Interviewer: The target is glycine cleavage system protein GcvH from a Syntrophomonadaceae bacterium.

Target sequence: MSNKNYEFPSDLLYNRQNYWLKKTEGRVRVGLSDYGQNTVGDVLYLELGQEGQKLQQGEEFGSIEAGKWVGTLQAPIRGRIAAVHDELSGKPAAINNSPYQSGWLYEMDNVDESQLKGMMDVNEYRAWVQEQIKLEEQECQYNG

Starting minibinder sequence: DLERLRVQYRFLHAIRRSLREMLKEARGDREASARIEAALAQLAGIEKAHRRRMQREIKRRAQ

Folding the sequences together gives this model.
Amino acid sequence: MSNKNYEFPSDLLYNRQNYWLKKTEGRVRVGLSDYGQNTVGDVLYLELGQEGQKLQQGEEFGSIEAGKWVGTLQAPIRGRIAAVHDELSGKPAAINNSPYQSGWLYEMDNVDESQLKGMMDVNEYRAWVQEQIKLEEQECQYNG
Amino acid sequence: DLERLRVQYRFLHAIRRSLREMLKEARGDREASARIEAALAQLAGIEKAHRRRMQREIKRRAQ
């Protein structure tokens, strides 16, 4: 926790809710970033959406329970769920252990690619994460 | 206490899965579909309240 060296694959897009997006063969794959999984803690339980479900940006479609956090999964972009990672429900720790590989959450189709222009590239996201870490350190030092 | 809240929360998700299955079976029945959708909306409120209770307990234990 005190020494936080997160991974930031350069071929992904990111947002401030800590989702990563990857374009793959007519689909967009979505997962939680390395920083995101660390922020929520050990993932204990996961509810994902359903194939065919149409989502607006920010729409709640699932739920995540973790040691440090409990909340909902919200769609980072508008589209339709083309696939969910069914095996992940039985191995939710993959989100923590392999956030960019076996920890992916779902894939979308029917995505208007103009929405991807609002996402952060790796340099923007890394800078934003560094800013968040500095704010966290200031809060700890101020309370400490 | 947090463990009990987690079990209860997961039970609410099981109810949601059942309601979504009922909604699929009600395809073409507008009145039944509307009632099931209203139940899902009420369940979302209950789930939200339950998440707030869980989050408070998580924060309390961190202190």

Designer: All the structures and binding effects here come from computation rather than measurement.

Interviewer: What does the replacement I58T do in the binder's second helix?

Designer: It is predicted to weaken binding greatly, so the starting design remains the reference. Ile58 rests against the target's Lys68, Trp69 and Val70, where a loop runs into a strand. With threonine, no reliable binding arrangement emerges. A smaller, more polar side chain probably covers that patch poorly.

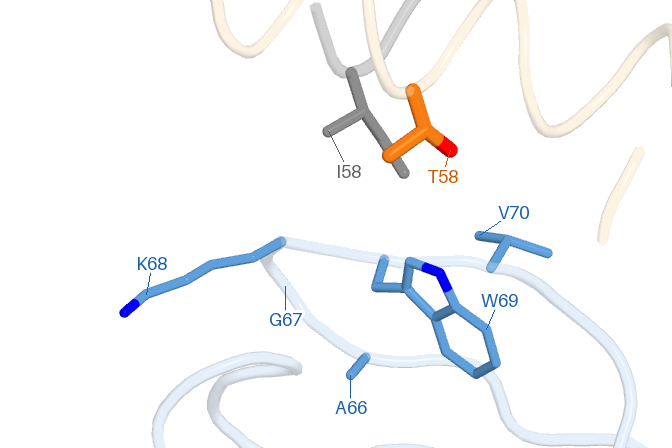
I58T, with the old side chain in gray, the new one in orange, and target residues including Lys68, Trp69 and Val70 in blue. Only one of the repeated predictions is pictured each time, with dashes for its possible hydrogen bonds; the text goes by what most predictions agree on, which may be fewer bonds.

Interviewer: What about R16K, in the first helix?

Designer: This variant is expected to be a stronger binder and becomes the reference. Arg16 has no lasting target contact, whereas Lys16 lies against the target's Glu47 and forms a salt bridge with it. The binder's Arg20 also pairs with that glutamate, while Arg17 stops doing so. The rearranged positive charges may suit this acidic strand position better.

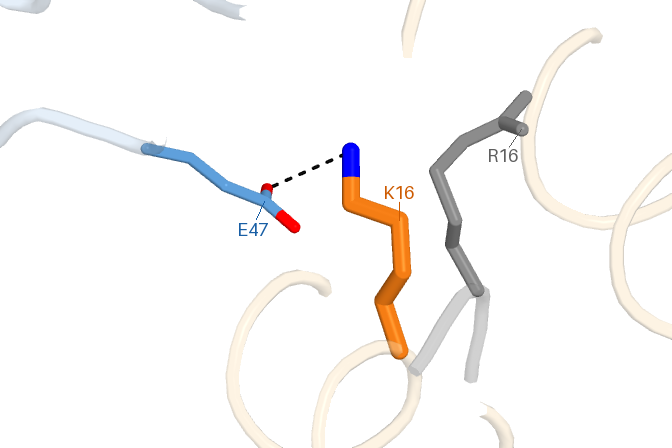
R16K beside the target's Glu47.

Interviewer: And R17N together with Q55N?

Designer: The pair is predicted to boost binding greatly, and both are carried forward. In the first helix, Arg17 hydrogen-bonds to the target's Tyr45, while Asn17 only grazes Tyr45 and Glu47. In the second, Asn55 keeps glutamine's hydrogen bond to the target's Val70 backbone and leans on Val70 instead of Trp69. The binder's Tyr9 also gains contact with Val70. A shorter amide may seat the helix more snugly, but neither replacement can be credited alone.

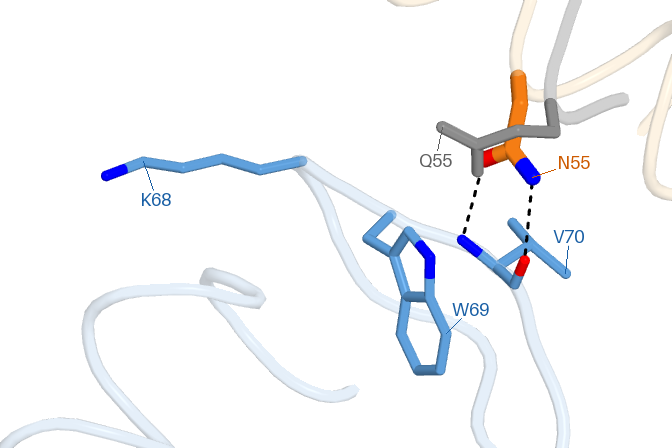
Q55N with the target's Lys68, Trp69 and Val70.

Interviewer: How does R51D fare, reversing a charge in the second helix?

Designer: It is predicted to strengthen binding, giving a new reference. Arg51 touches the target's Val70 and Gly71, and Asp51 keeps only Val70. Elsewhere, the binder's Tyr9 reaches the target's Tyr45, and Asn17 hydrogen-bonds to the target's Glu47. The binder's own Glu47 no longer sits close to that like charge and hydrogen-bonds to the target's Ser63. The benefit may come from this wider resettling.

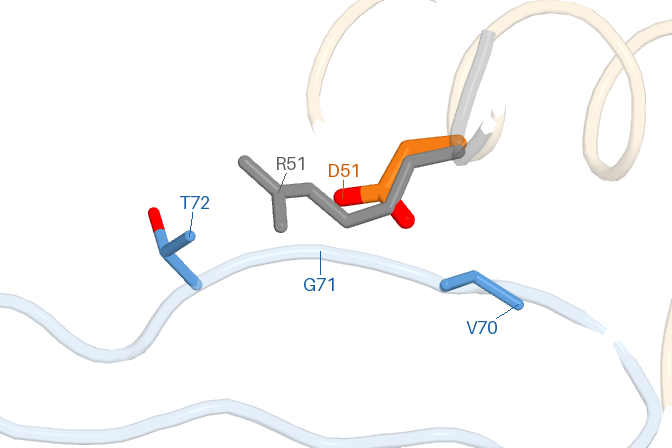
R51D with the target's Val70, Gly71 and Thr72.

Interviewer: What happens with V7A?

Designer: Predicted binding is about the same, and the reference stays. Neither valine nor alanine at this first-helix position makes steady contact with the target, so trimming it probably costs the interface nothing.

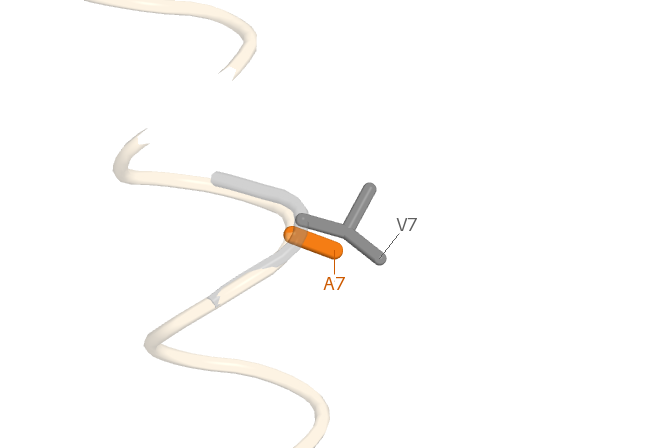
V7A, with no target residue near enough to be drawn.

Interviewer: And Y9V, in the same helix?

Designer: That is expected to be a much weaker binder, so Tyr9 stays. Its ring lies across the target's Tyr45, Glu65 and Val70, while valine only brushes Glu65. The hydrogen bond from the binder's Glu47 to the target's Ser63 also disappears. Valine seems too short to span these strand residues.

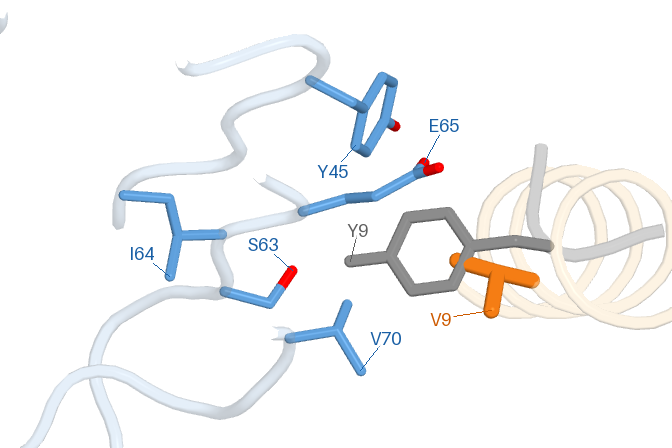
Y9V with the target's Tyr45, Glu65 and Val70.

Interviewer: What does I58E do?

Designer: It is predicted to diminish binding sharply and is set aside. In the reference, Ile58 rests against the target's Lys68. Glutamate could in principle pair with lysine, yet the complex has no dependable modelled arrangement. The contact that matters may be with the lysine's hydrocarbon stem.

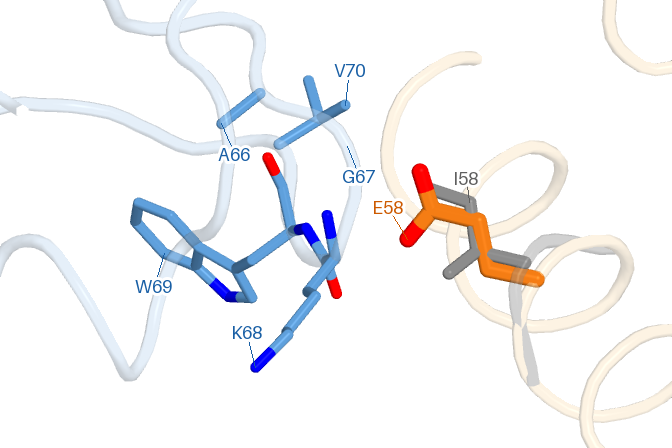
I58E laid onto the reference pose, near the target's Lys68, Trp69 and Val70.

Interviewer: How about I58A?

Designer: Alanine is predicted to weaken binding greatly too, leaving the reference unchanged. Isoleucine's contact with the target's Lys68 gives way to an uncertain placement of the binder. Alanine is nonpolar and favors helices, so the likely shortfall is bulk.

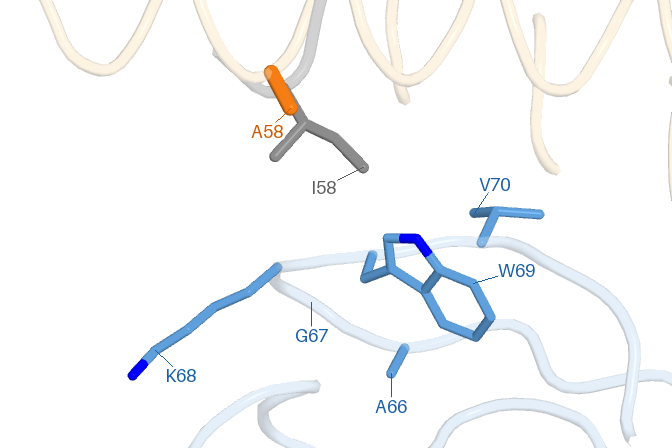
I58A laid onto the reference pose, near the target's Lys68, Trp69 and Val70.

Interviewer: And I58G?

Designer: This variant is also expected to be a far weaker binder, and Ile58 is retained. Again the binder cannot be placed with confidence. Glycine offers no side chain to meet the target's Lys68 and may loosen the helix as well.

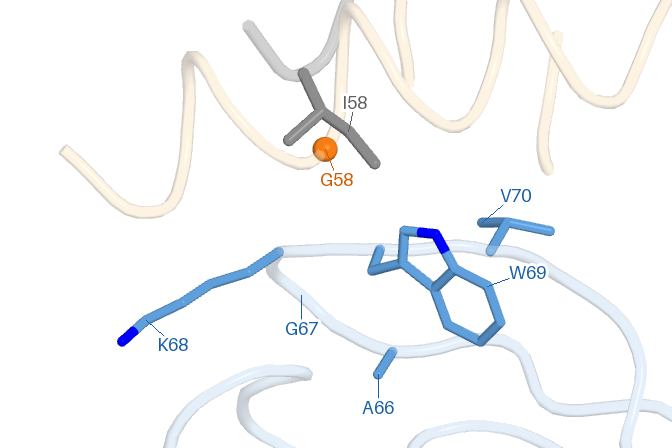
I58G laid onto the reference pose, near the target's Lys68, Trp69 and Val70.

Interviewer: What comes of E21I, in the first helix?

Designer: It is predicted to leave binding essentially unchanged and is not adopted. Neither Glu21 nor isoleucine holds a contact with the target, so the added hydrophobic surface apparently finds no partner.

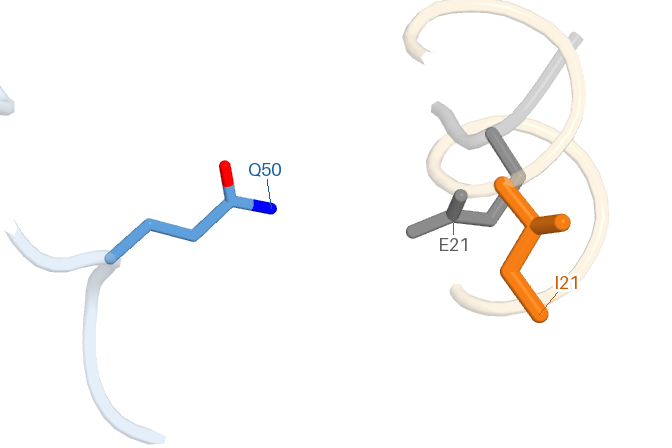
E21I near the target's Gln50.

Interviewer: And its neighbor, with R20Y?

Designer: Binding is expected to be similar, so the reference keeps Arg20. Tyrosine gives up the salt bridge to the target's Glu47 and makes no steady contact, while the binder's Ile58 picks up the target's Trp69. That bridge looks dispensable, perhaps because the binder's Lys16 already pairs with the same glutamate.

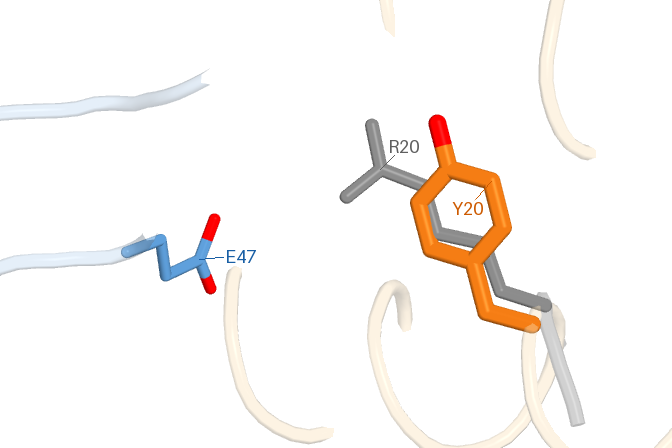
R20Y beside the target's Glu47.

Interviewer: What is the effect of H13N?

Designer: It is predicted to diminish binding substantially, so His13 remains. This first-helix histidine lies against the target's Tyr45 and Glu47 and hydrogen-bonds to the glutamate. Asparagine keeps the Tyr45 contact but bonds to Ser63 instead. The binder's Lys16 and Arg20 also switch their salt bridges from the target's Glu47 to Glu60. The histidine ring may hold the helix in register along the strand.

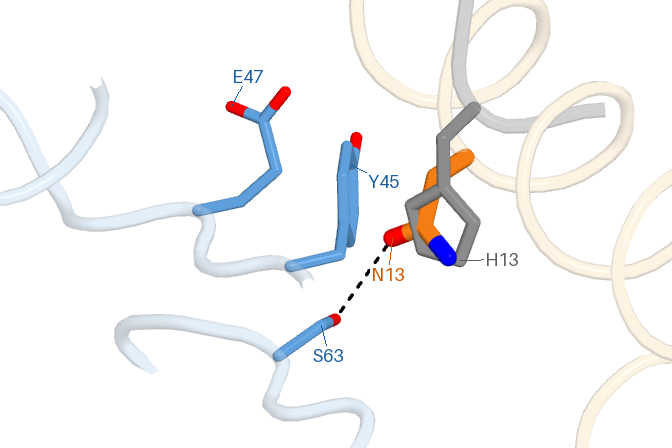
H13N with the target's Tyr45, Glu47 and Ser63.

Interviewer: How does E21L compare with the reference?

Designer: It is expected to be a comparable binder, and Glu21 stays. Leucine, like glutamate and isoleucine, forms no lasting target contact, which suggests that this position lies outside the working interface.

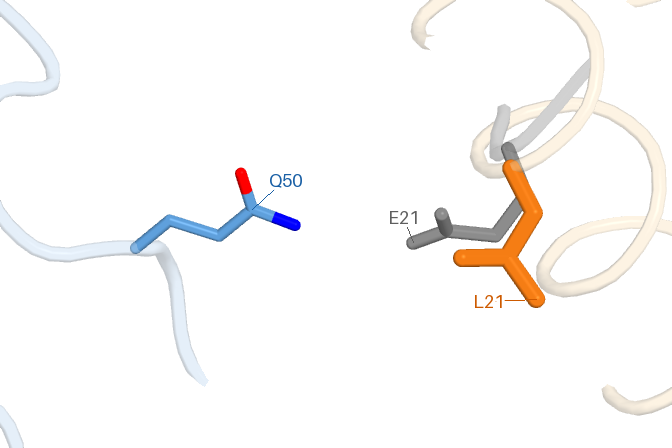
E21L near the target's Gln50.

Interviewer: What about N17Q?

Designer: Predicted binding holds about level, and the reference keeps Asn17. Both amides hydrogen-bond to the target's Glu47, so there appears to be room for glutamine's extra length.

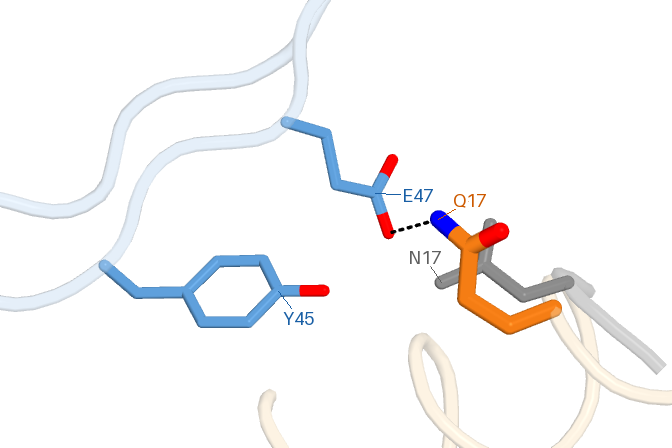
N17Q with the target's Tyr45 and Glu47.

Interviewer: And N55D, in the second helix?

Designer: This replacement is predicted to weaken binding severely and is dropped. Asn55 hydrogen-bonds to the target's Val70 backbone, but aspartate yields no trustworthy model of the complex. Despite its similar shape, charged aspartate cannot donate a hydrogen bond, which matters if the partner is the backbone carbonyl.

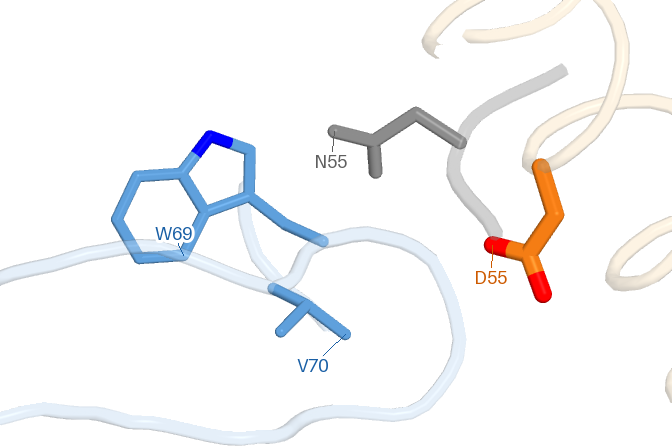
N55D with the target's Trp69 and Val70.

Interviewer: What does Y9I give?

Designer: It is expected to be a far weaker binder, so tyrosine stays. Isoleucine loses the target's Tyr45 and Val70 and scarcely reaches Glu65, and the binder's His13 no longer lies against the target's Glu47. As with valine, hydrophobicity alone seems unable to replace the ring's reach and flat face.

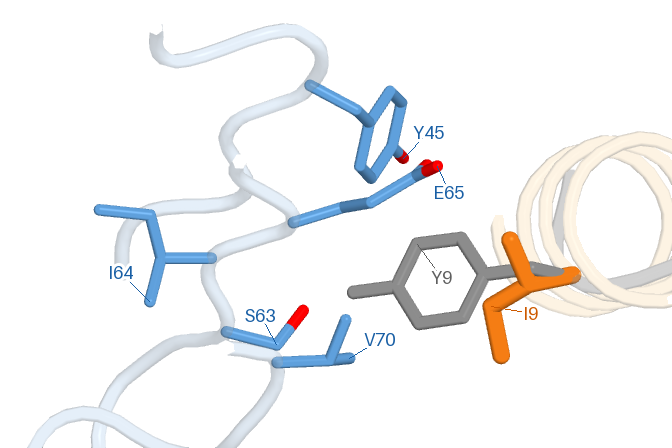
Y9I with the target's Tyr45, Glu65 and Val70.

Interviewer: How does N55S turn out?

Designer: Serine is predicted to diminish binding greatly, and Asn55 is kept. In place of asparagine's hydrogen bond to the target's Val70 backbone, there is no well-defined binding arrangement. Serine can donate a hydrogen bond but is probably too short here, since both asparagine and glutamine make this one.

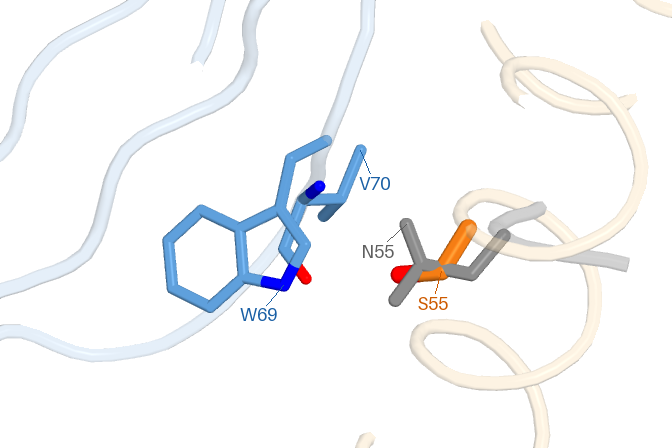
N55S laid onto the reference pose, near the target's Trp69 and Val70.

Interviewer: What happens when R6W is combined with Y9V?

Designer: The combination is expected to be a much weaker binder, and neither is kept. In the first helix, Arg6 forms a salt bridge with the target's Glu65 and a hydrogen bond to the Ala66 backbone. Tryptophan loses both, though it touches Leu44, Glu65 and Val70. Val9 again only skims Glu65, and the binder's Asp51 ends up near that like charge. Y9V alone is already predicted to weaken binding greatly, so tryptophan offers no rescue, but its own effect is unclear.

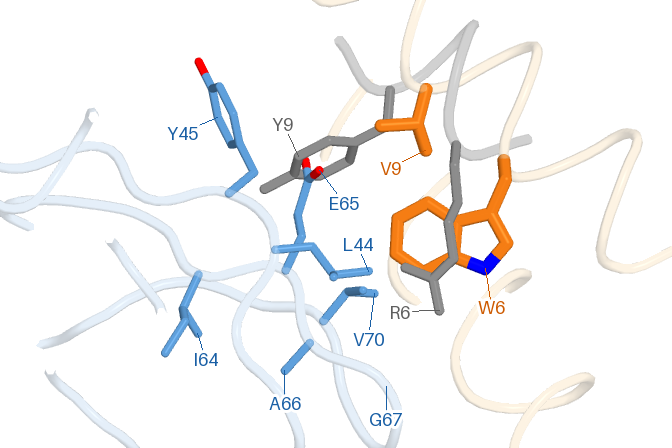
R6W and Y9V with target residues including Leu44, Tyr45, Glu65 and Val70.

Interviewer: And R10F with E47R, one in each binder helix?

Designer: Together they are predicted to weaken binding greatly, so the reference stands. Phe10 keeps arginine's contact with the target's Tyr45 but loses its salt bridge to Glu65. The binder's Arg47 keeps the hydrogen bond to the target's Ser63 and adds a salt bridge to Glu60, while Arg6 loses the target's Leu44 and Ala66. Weaker anchoring around Glu65 is a plausible cause, though the two replacements cannot be separated.

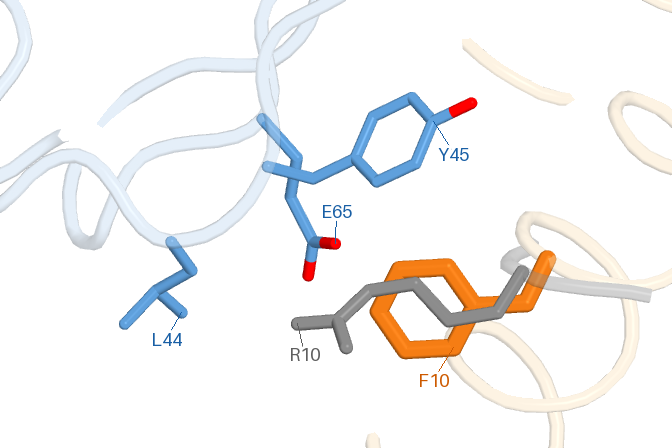
R10F with the target's Leu44, Tyr45 and Glu65.

Interviewer: Which design comes out best overall?

Designer: The one carrying R16K, R17N, R51D and Q55N. It is expected to be a much stronger binder than the starting design, and its interface is modelled with confidence.

Final sequence: DLERLRVQYRFLHAIKNSLREMLKEARGDREASARIEAALAQLAGIEKAHDRRMNREIKRRAQ

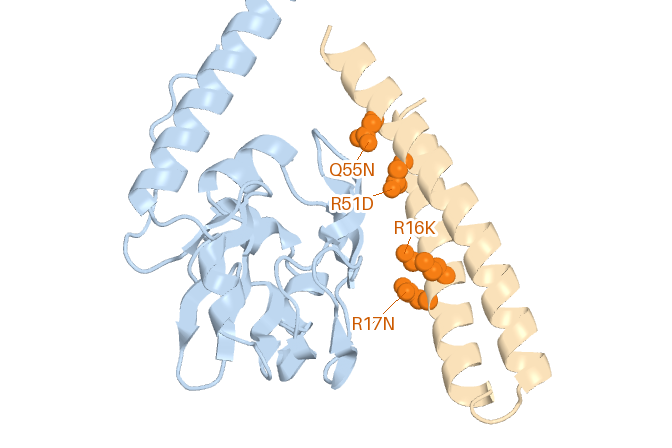
The whole final complex, with the target in pale blue, the binder in pale orange, and side chains that differ from the start as orange spheres.

Interviewer: What does this target want from a binder?

Designer: On the first helix, the predictions favor tyrosine at position 9, spanning the target's Tyr45, Glu65 and Val70, and histidine at 13, against Tyr45 and Glu47. Lysine at 16 and an amide at 17 suit that same glutamate. Arg6 and Arg10 pair with the target's Glu65, although neither is replaced on its own. Binder positions 7, 20 and 21 appear tolerant.

On the second helix, they favor a bulky nonpolar residue, isoleucine, at 58 against the target's Lys68, and an amide at 55 for the Val70 backbone. Aspartate is preferred to arginine at 51, beside Met54, which covers the target's Glu65 and Val70. The changes to avoid are branched aliphatic side chains at 9, asparagine at 13, aspartate or serine at 55, and small or polar residues at 58.